A loop asparagine sat near the middle of this site, and the starting binder met it three times: twice through its own backbone and once through an arginine side chain. The asparagine belongs to a peptidoglycan binding-like domain-containing protein from Flavonifractor. On one side of it lay the end of a helix, and beyond that a largely nonpolar helical surface; on the other side the loop ran on through glycine and prolines.

The target sequence was: MYDWTPIPPGGRSAALQPAQAMFLELSQVLNGPQPGPVDGRHSGTSIQNVLWLQRMLGQAQTGVLDGPLFFRLAHLHRLCRRCGGT

The binder was a nanobody, and its residues are numbered sequentially along the chain rather than by an antibody scheme. The starting sequence was: EVQLVESGGGLVQPGGSLRLSCAASGVTVSTAGVGWFRQAPGKGREFVATHKIGGGIERTNYADSVKGRFTISRDNAGNSVYLQMNSLRAEDTAVYYCLFNELIVRGGMEVRRYWGQGTQVTVSS

The predicted pose of the binder on its target:
């Protein structure tokens, strides 16, 4: 699915919640991501986690969650489940 | 080549203390999620503690059975992870393993998980 509306810092969208849930799970395994609420509000730790992912991928650190970045996040989440979390 | 070498185990009486060390090479402690697990005879490997840093904030988690008695820490300069174990009980007898989870982004994404060889802790009268 590639019809994502980008979610900028300060934005709000129910579509952000799956990403927030994935970052929460990643924070239990990896250094870098922070646990935060799964509430669809793109503020605080939500922004910090997107910036972290962008930095790890060598991308511009805009804090914007778009479709391509969401797919990269989902891939990373799958890899961490294969490693069998903590 | 990644190597994790645990040390500091031994025989100790109940109520005693031990400090476990995990010296890492081939992986950078500061970029990894780190933890300790343990395995008692005839049982599966169980979670003990984790330490992570995100956004400059340190976070630790502990198994309920060790909360208040054990403290995980890391020394980025010495590329090492520690487990301070106080008020030891017979039930803490196990082989203790350190664990590193490392995200590698080079040509693709990869998450690697490394285990040490283990150090024996025995708590006995």
């Amino acid at each position: 699915m590639y019809d994502w509306t980008p979610i900028p810092p300060g934005g709000r969208s129910a579509a952000l919640q799956p990403a927030q849930a994935m970052f929460l799970e990643l924070s239990q395994v990896l250094n870098g991501p922070q646990p935060g609420p799964v509430d669809g509000r793109h503020s605080g730790t939500s922004i910090q986690n997107v910036l972290w992912l962008q930095r790890m991928l060598g991308q511009a650190q805009t804090g914007v969650l778009d479709g391509p970045l969401f797919f990269r996040l989902a891939h990373l989440h799958r890899l961490c489940r294969r490693c069998g979390g903590t | 080549e990644v190597q994790l070498v645990e040390s500091g185990g031994g025989l100790v009486q109940p109520g005693g203390s031990l400090r476990l060390s995990c010296a890492a090479s081939g992986v950078t402690v500061s970029t990894a999620g780190v933890g300790w697990f343990r395995q008692a005879p005839g049982k599966g490997r169980e979670f003990v503690a984790t330490h992570k840093i995100g956004g400059g904030i340190e976070r630790t988690n502990y198994a309920d059975s060790v909360k208040g008695r054990f403290t995980i820490s890391r020394d980025n300069a010495g590329n090492s992870v520690y487990l301070q174990m106080n008020s030891l009980r017979a039930e803490d007898t196990a082989v203790y393993y350190c664990l590193f989870n490392e995200l590698i982004v080079r040509g693709g994404m990869e998450v690697r998980r490394y285990w040490g060889q283990g150090t024996q802790v025995t708590v006995s009268s």

In the starting model, the backbones of the binder's Ser30 (CDR1) and Ile53 (CDR2) hydrogen-bonded to the target's Asn31, as did the side chain of framework Arg74. CDR2 also covered the target's Ser27 to Val29 and Pro35. CDR3 spanned the helices, with Leu103, Met109 and Val111 against nonpolar residues and Arg113 at the target's Cys83.

Nothing here was measured in a laboratory: the structures were computed, and each effect was called from how well a prediction model rated the interface.

**Round 1: R59K + R113Q**

Both mutations shortened or neutralized an arginine. In the template, Arg59 (CDR2) hydrogen-bonded to the backbone of the target's Ser27 and Pro33 and lay against Pro35. Arg113 (CDR3) hydrogen-bonded to the backbone of Cys83 and rested on that residue. The pair was strongly disfavored by the calculation, and the template stayed unchanged. The model no longer settled on a reliable arrangement, so no new contacts can be read. Lysine and glutamine probably could not reproduce arginine's reach and hydrogen bonding, though the pair does not show which loss mattered more.

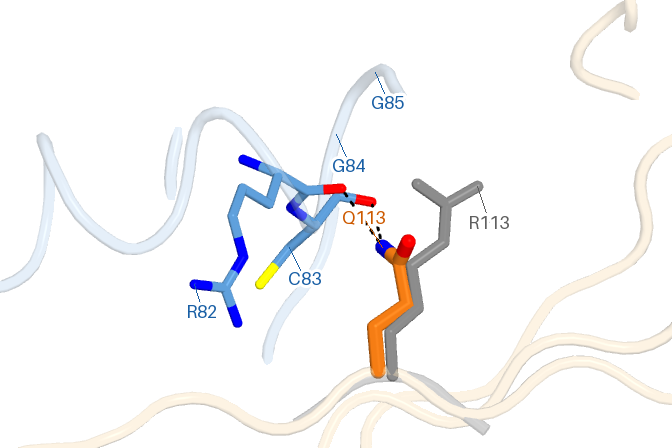
R113Q in CDR3, shown with the target's Arg82, Cys83, Gly84 and Gly85. Each close-up shows one of several predicted models, with close polar atoms joined by dashes; a bond that most other predictions lack is treated as absent in the text.

**Round 2: G33I + K52Q**

Gly33 (CDR1) lay close to the target's Val29, Leu30 and Asn31 with only slight contact. Lys52 (CDR2) lay along Ser27, Gln28 and Val29 and hydrogen-bonded to the backbone of Gln28. Together the mutations were predicted to be highly deleterious, and neither was kept. Binding was not modelled with any confidence. Isoleucine puts a bulky side chain where glycine had none, which may have crowded the loop, but this round alone could not separate it from K52Q.

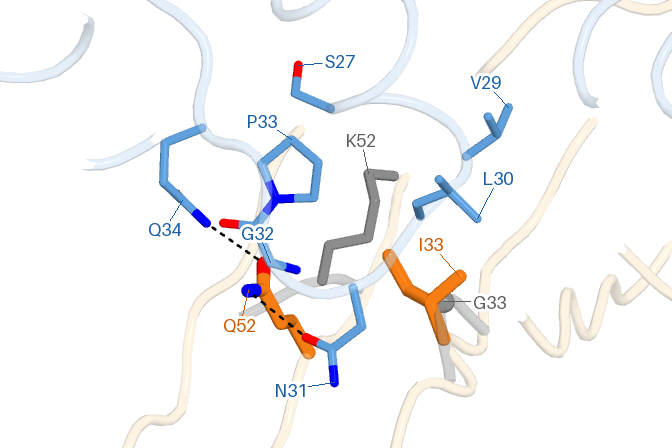
K52Q and G33I, shown with target residues including Val29, Leu30, Asn31 and Pro33.

**Round 3: K52Q + R59F**

K52Q was tried again, this time beside a change at Arg59, which still held its hydrogen bonds to the backbone of the target's Ser27 and Pro33 and its contact with Pro35. The calculation favored this pair, and both mutations entered the template. Gln52 kept the hydrogen bond to the backbone of Gln28 and touched Val29 and Leu30. Phe59 gave up both of arginine's hydrogen bonds and lay against Gln34 and Pro35. An aromatic, nonpolar ring probably suited the proline better than a charged side chain did. The backbone of the binder's Ala32 also gained a hydrogen bond to Asn31.

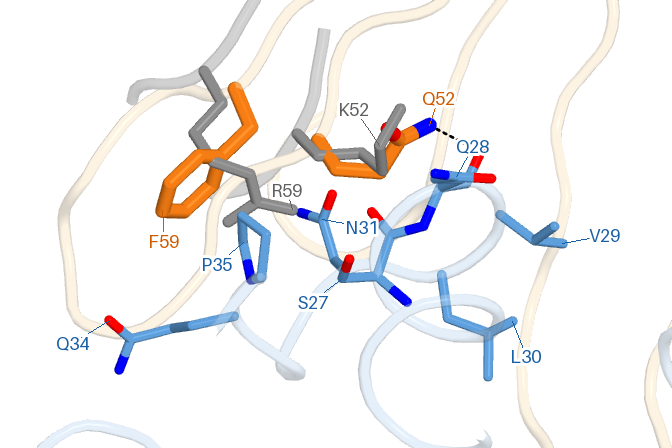
K52Q and R59F, shown with the target's Ser27, Gln28, Val29, Leu30, Asn31, Gln34 and Pro35.

**Round 4: G33L + N101Y**

Gly33 again offered only light contact with the target's Val29, Leu30 and Asn31. Asn101 (CDR3) touched Val29 and hydrogen-bonded to its backbone. Predicted affinity fell sharply, and the template was retained. The model lost its certainty about how the two proteins met. Both replacements are much larger than the originals, so crowding is a plausible cause, with the blame undivided between them.

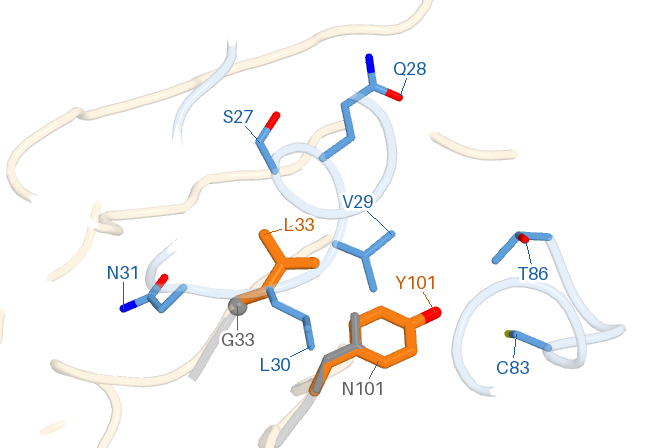
N101Y and G33L, superimposed on the template's pose, with target residues including Val29, Leu30, Asn31 and Thr86.

**Round 5: T31N + R113I**

Thr31 (CDR1) only grazed the target's Asn31, while Arg113 rested on Cys83. The combination was predicted to weaken binding greatly and was dropped. The binder shifted on the target. Asn31 of the binder made no lasting contact, and Ile113 reached Val29, Leu30 and Cys83. Binder residues Ser30 and Ala32 lost their backbone hydrogen bonds to the target's Asn31, and Gln52 lost its bond to the backbone of Gln28. Isoleucine's nonpolar side chain may have favored the greasier neighbors at the expense of the polar anchoring.

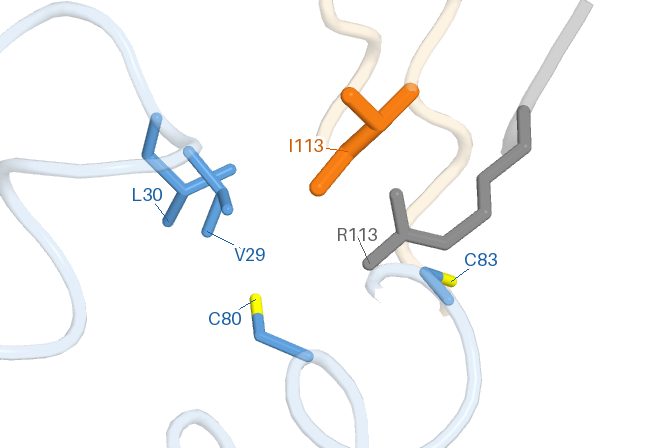
R113I in CDR3, shown with the target's Val29, Leu30, Cys80 and Cys83.

**Round 6: G33E + I53L**

Here the glycine near Val29, Leu30 and Asn31 of the target became acidic. Ile53 (CDR2), whose backbone hydrogen-bonded to Asn31 and Gly32, became its isomer leucine. This pair was heavily disfavored by the calculation, leaving the template as it was. No dependable placement emerged. Glutamate adds both bulk and charge at position 33, which is the likelier disturbance, though I53L was not tested apart from it.

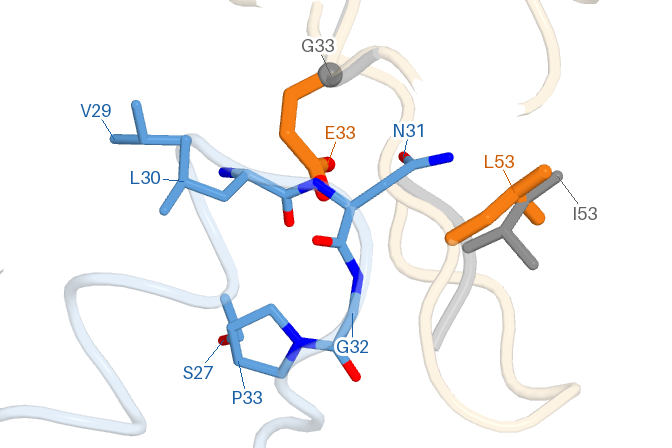
G33E and I53L, superimposed on the template's pose, with target residues including Asn31, Gly32 and Pro33.

**Round 7: G54S + F59R**

Gly54 (CDR2) made faint contact with the target's Gly32, Pro33 and Gln34. Phe59 lay against Gln34 and Pro35, and F59R put the starting residue back. The outcome was predicted to be severely deleterious, and neither mutation was adopted. The modelled complex became too uncertain to interpret. Losing the aromatic contact with proline may have contributed, but the serine was a second variable.

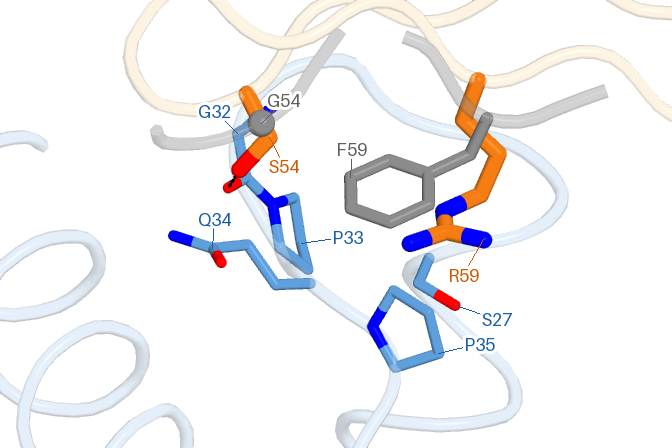
F59R and G54S, shown with the target's Ser27, Gly32, Pro33, Gln34 and Pro35.

**Round 8: A32Q + N101I**

Ala32 (CDR1) gave a backbone hydrogen bond to the target's Asn31. Asn101 touched Val29 and hydrogen-bonded to its backbone. Predicted affinity fell, and the template did not change. Gln32 merely brushed Asn31, and Ile101 lay against Val29 and Leu30. The backbone of Gly33 and the side chain of Thr50 gained hydrogen bonds, but Ser30, Gln52 and Arg74 each lost one. Isoleucine cannot hydrogen-bond through its side chain, so it could not replace what Asn101 had supplied.

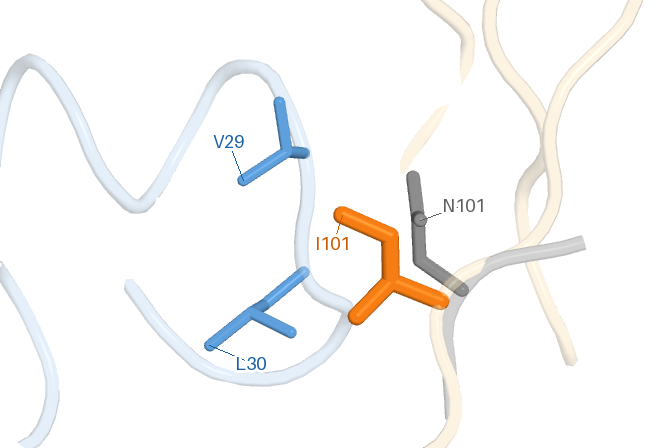
N101I in CDR3, shown with the target's Val29 and Leu30.

**Round 9: L99R + M109F**

Leu99 (CDR3) had no lasting contact with the target. Met109 (CDR3) sat against Leu57, Arg72, His75 and Leu76. The two mutations were predicted to strengthen binding, and both were carried forward. Arg99 came only marginally near Gly85. Phe109 kept Leu57, Arg72 and Leu76, and exchanged His75 for Leu53. A nonpolar aromatic ring probably suited this leucine-rich patch, although L99R was not isolated.

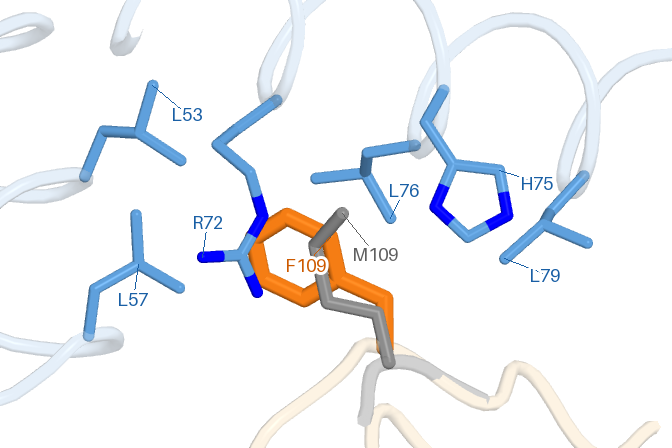
M109F in CDR3, shown with the target's Leu53, Leu57, Arg72, His75, Leu76 and Leu79.

**Round 10: Q52K + F109I**

Gln52 now hydrogen-bonded to the backbone of the target's Ser27 and Gln28 and touched Gln28, Val29 and Leu30. Phe109 covered Leu53, Leu57, Arg72 and Leu76. Replacing both was strongly disfavored, and the template held. Lys52 still lay along Ser27 to Leu30 but lost both hydrogen bonds. Ile109 reached Leu57, Leu76 and Leu79, no longer meeting Leu53 or Arg72. The smaller, non-aromatic side chain probably covered the patch less well.

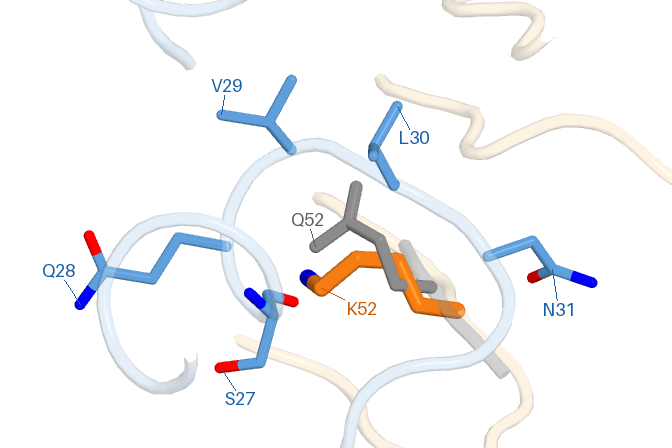
Q52K in CDR2, shown with the target's Ser27, Gln28, Val29, Leu30 and Asn31.

**Round 11: Q52K + F109P**

The same two positions were changed, so the same hydrogen bonds to Ser27 and Gln28 and the same ring contacts with the target's leucines were at stake. Predicted binding weakened greatly, and both mutations were discarded. The interface could not be modelled reliably. Proline lacks the aromatic ring and stiffens the backbone, either of which may have hurt CDR3, with Q52K as a possible contributor.

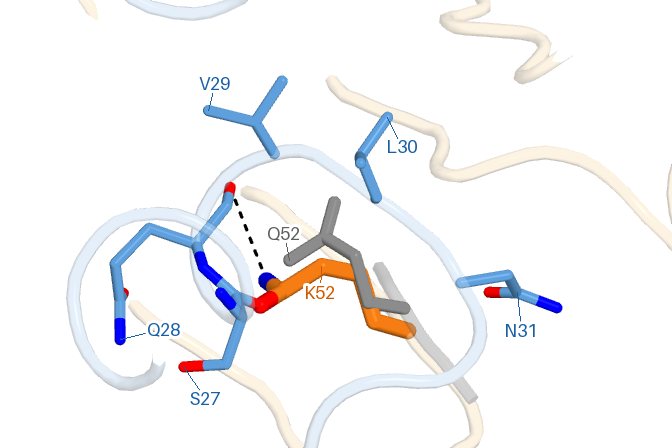
Q52K in CDR2, paired here with F109P, with the target's Ser27, Gln28, Val29, Leu30 and Asn31.

**Round 12: Q52K + F59R**

This pair returned both CDR2 positions to their starting residues. Gln52 held its two hydrogen bonds to the target's backbone, and Phe59 its contact with Gln34 and Pro35. The reversal was predicted to be deleterious, and the template kept glutamine and phenylalanine. Lys52 retained a bond to the backbone of Gln28, and Arg59 regained those to Ser27 and Pro33. Asn101 even gained one to the backbone of Thr86, while Ala32 lost its own to Asn31. More hydrogen bonds thus did not mean a better prediction; the neutral, aromatic pair again appeared to suit this surface better.

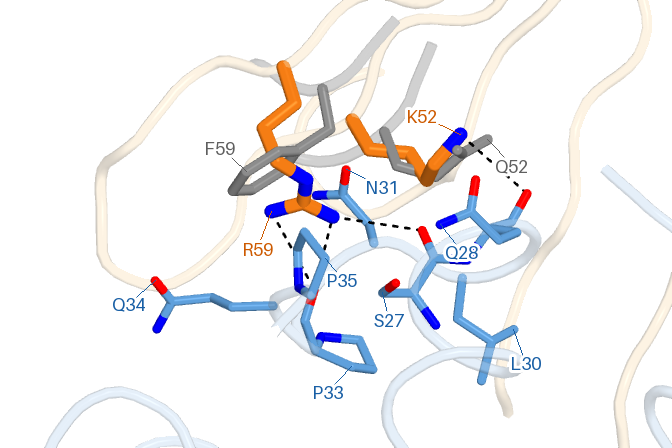
Q52K and F59R, shown with target residues including Ser27, Gln28, Pro33 and Pro35.

**Round 13: V105A + R113H**

Val105 (CDR3) lay against the target's Met56. Arg113 touched Cys83 and hydrogen-bonded to its backbone. The calculation disfavored the change, and the template remained in place. Ala105 still met Met56, and His113 still met Cys83 but without the hydrogen bond. That lost bond is the clearest candidate for the decline, though alanine also offers less nonpolar surface.

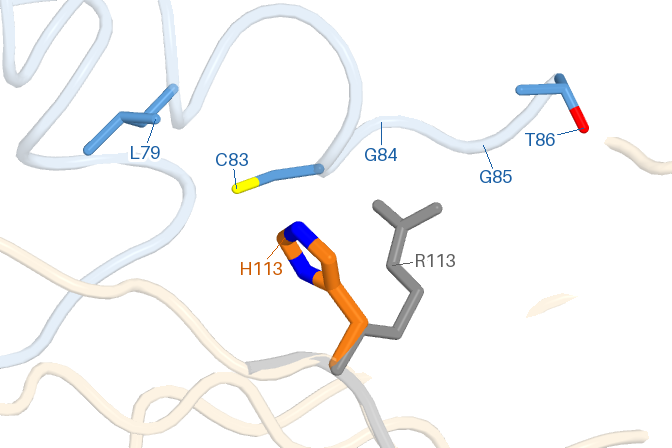
R113H in CDR3, shown with the target's Leu79, Cys83, Gly84, Gly85 and Thr86.

**Round 14: G54F + F59W**

Gly54 lay lightly near the target's Gly32, Pro33 and Gln34, beside Phe59 on Gln34 and Pro35. Both positions received larger aromatic residues. The result was predicted to be deleterious, and neither entered the template. Phe54 reached Gly32 and Trp52 of the target. Trp59 touched Pro33, Gln34 and Pro35 and hydrogen-bonded to the backbone of Ser27. Meanwhile Gln52 lost Val29, and Ile53 lost its backbone bond to Gly32. The added bulk may have displaced these neighbors.

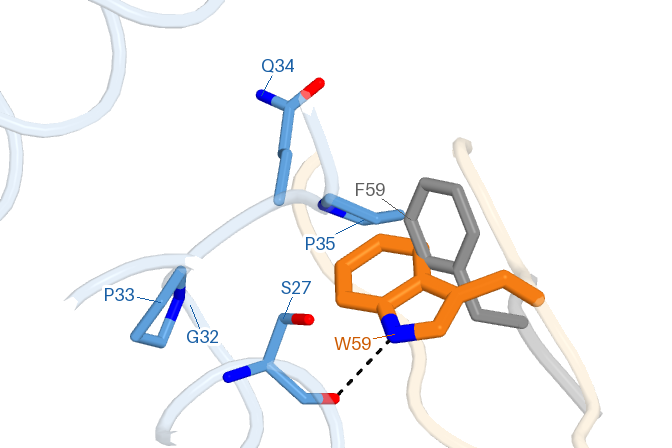
F59W in CDR2, shown with the target's Ser27, Gly32, Pro33, Gln34 and Pro35.

**Round 15: G54S + E110R**

Gly54 was again changed to serine, from the same light contact with the target's Gly32, Pro33 and Gln34. Glu110 (CDR3), which just grazed Leu79, had its charge reversed. Predicted affinity dropped steeply, and the template was kept. Ser54 gained a hydrogen bond to the backbone of Gly32 and touched Gln34, while Arg110 stayed at the margin of Leu79. These contacts do not explain the size of the fall.

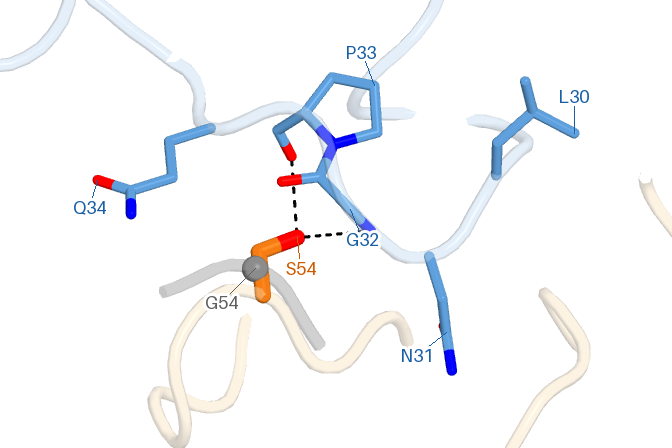
G54S in CDR2, shown with the target's Leu30, Asn31, Gly32, Pro33 and Gln34.

**Round 16: Q52K + G108L**

Gln52 hydrogen-bonded to the backbone of the target's Ser27 and Gln28, and Gly108 (CDR3) lay near Arg72 with little contact. The pair was predicted to be highly deleterious, and both were rejected. Lys52 kept its neighbors from Ser27 to Leu30 but neither hydrogen bond, and Ala32 lost its bond to Asn31. Leu108 gained no real contact. Its nonpolar bulk went unrewarded, but its share of the loss is unknown.

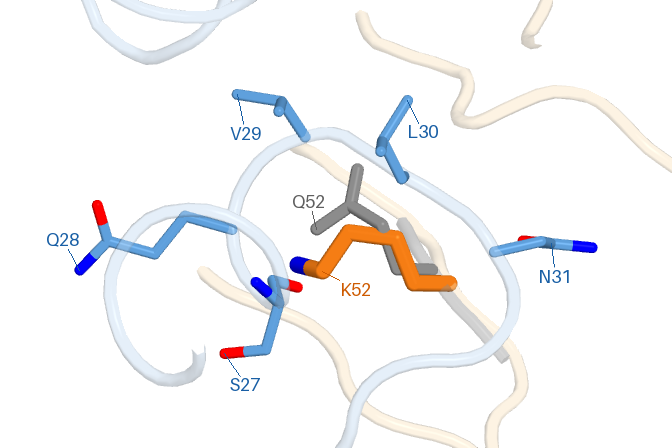
Q52K in CDR2, paired here with G108L, with the target's Ser27, Gln28, Val29, Leu30 and Asn31.

**Round 17: A32L + V111I**

Ala32 contributed a backbone hydrogen bond to the target's Asn31. Val111 (CDR3) lay against Leu79, Cys80 and Cys83. The two mutations were predicted to be beneficial, and both joined the template. Leu32 lost the backbone bond and only skimmed Asn31. Ile111 kept its three partners and added Leu30 and Leu76, while Asn101 and Arg113 each gained a hydrogen bond to the backbone of Thr86. The larger nonpolar side chain at position 111 probably filled the helical surface better, with the part played by A32L unresolved.

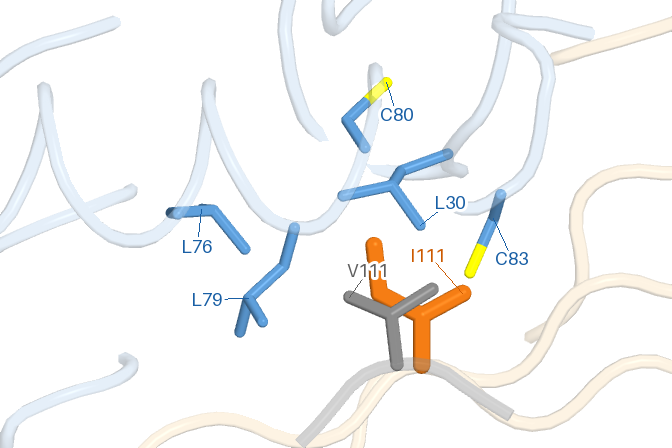
V111I in CDR3, shown with the target's Leu30, Leu76, Leu79, Cys80 and Cys83.

**The overall best design**

The template after Round 17 was the best of the series, and it was predicted to bind far better than the starting design. It carried A32L + K52Q + R59F + L99R + M109F + V111I. Its modelled interface was confident and included a hydrogen bond from Arg99 to the backbone of the target's Thr86.

The sequence of the best design was: EVQLVESGGGLVQPGGSLRLSCAASGVTVSTLGVGWFRQAPGKGREFVATHQIGGGIEFTNYADSVKGRFTISRDNAGNSVYLQMNSLRAEDTAVYYCRFNELIVRGGFEIRRYWGQGTQVTVSS

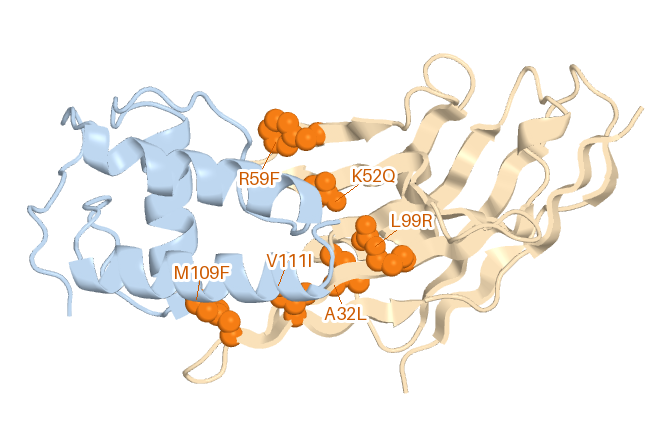
The whole modelled complex, with the target pale blue, the binder pale orange and the side chains that differ from the start as orange spheres.

**What this target wants from a binder**

The predictions favored a binder that met the Asn31 loop with polar and backbone contacts and covered the helices with nonpolar side chains. Ser30, Ile53 and Arg74 held Asn31 in the best model, but only Ile53 was varied, and never alone.

In CDR2, the predictions favored a neutral, polar glutamine at position 52, facing the backbone of Ser27 and Gln28, and an aromatic phenylalanine at 59, against Gln34 and Pro35. Returning both to the starting residues was disfavored. Tryptophan at 59 was tried only beside G54F, so it remains open.

In CDR3, they favored phenylalanine at 109 and isoleucine at 111 over the leucine-rich helices, although each arrived with a partner mutation. Asparagine at 101 and arginine at 113 are best kept for their hydrogen bonds to the target's backbone: two replacements at 101 and three at 113 all fared worse, always in combination.

Glycines 33 and 54 are best left alone. Every side chain placed at either was part of a disfavored pair, and at 33 no confident complex was modelled with isoleucine, leucine or glutamate. Proline at 109, lysine at 52 and added bulk where the binder runs close to the loop are also best avoided, with the caution that paired mutations leave individual blame uncertain.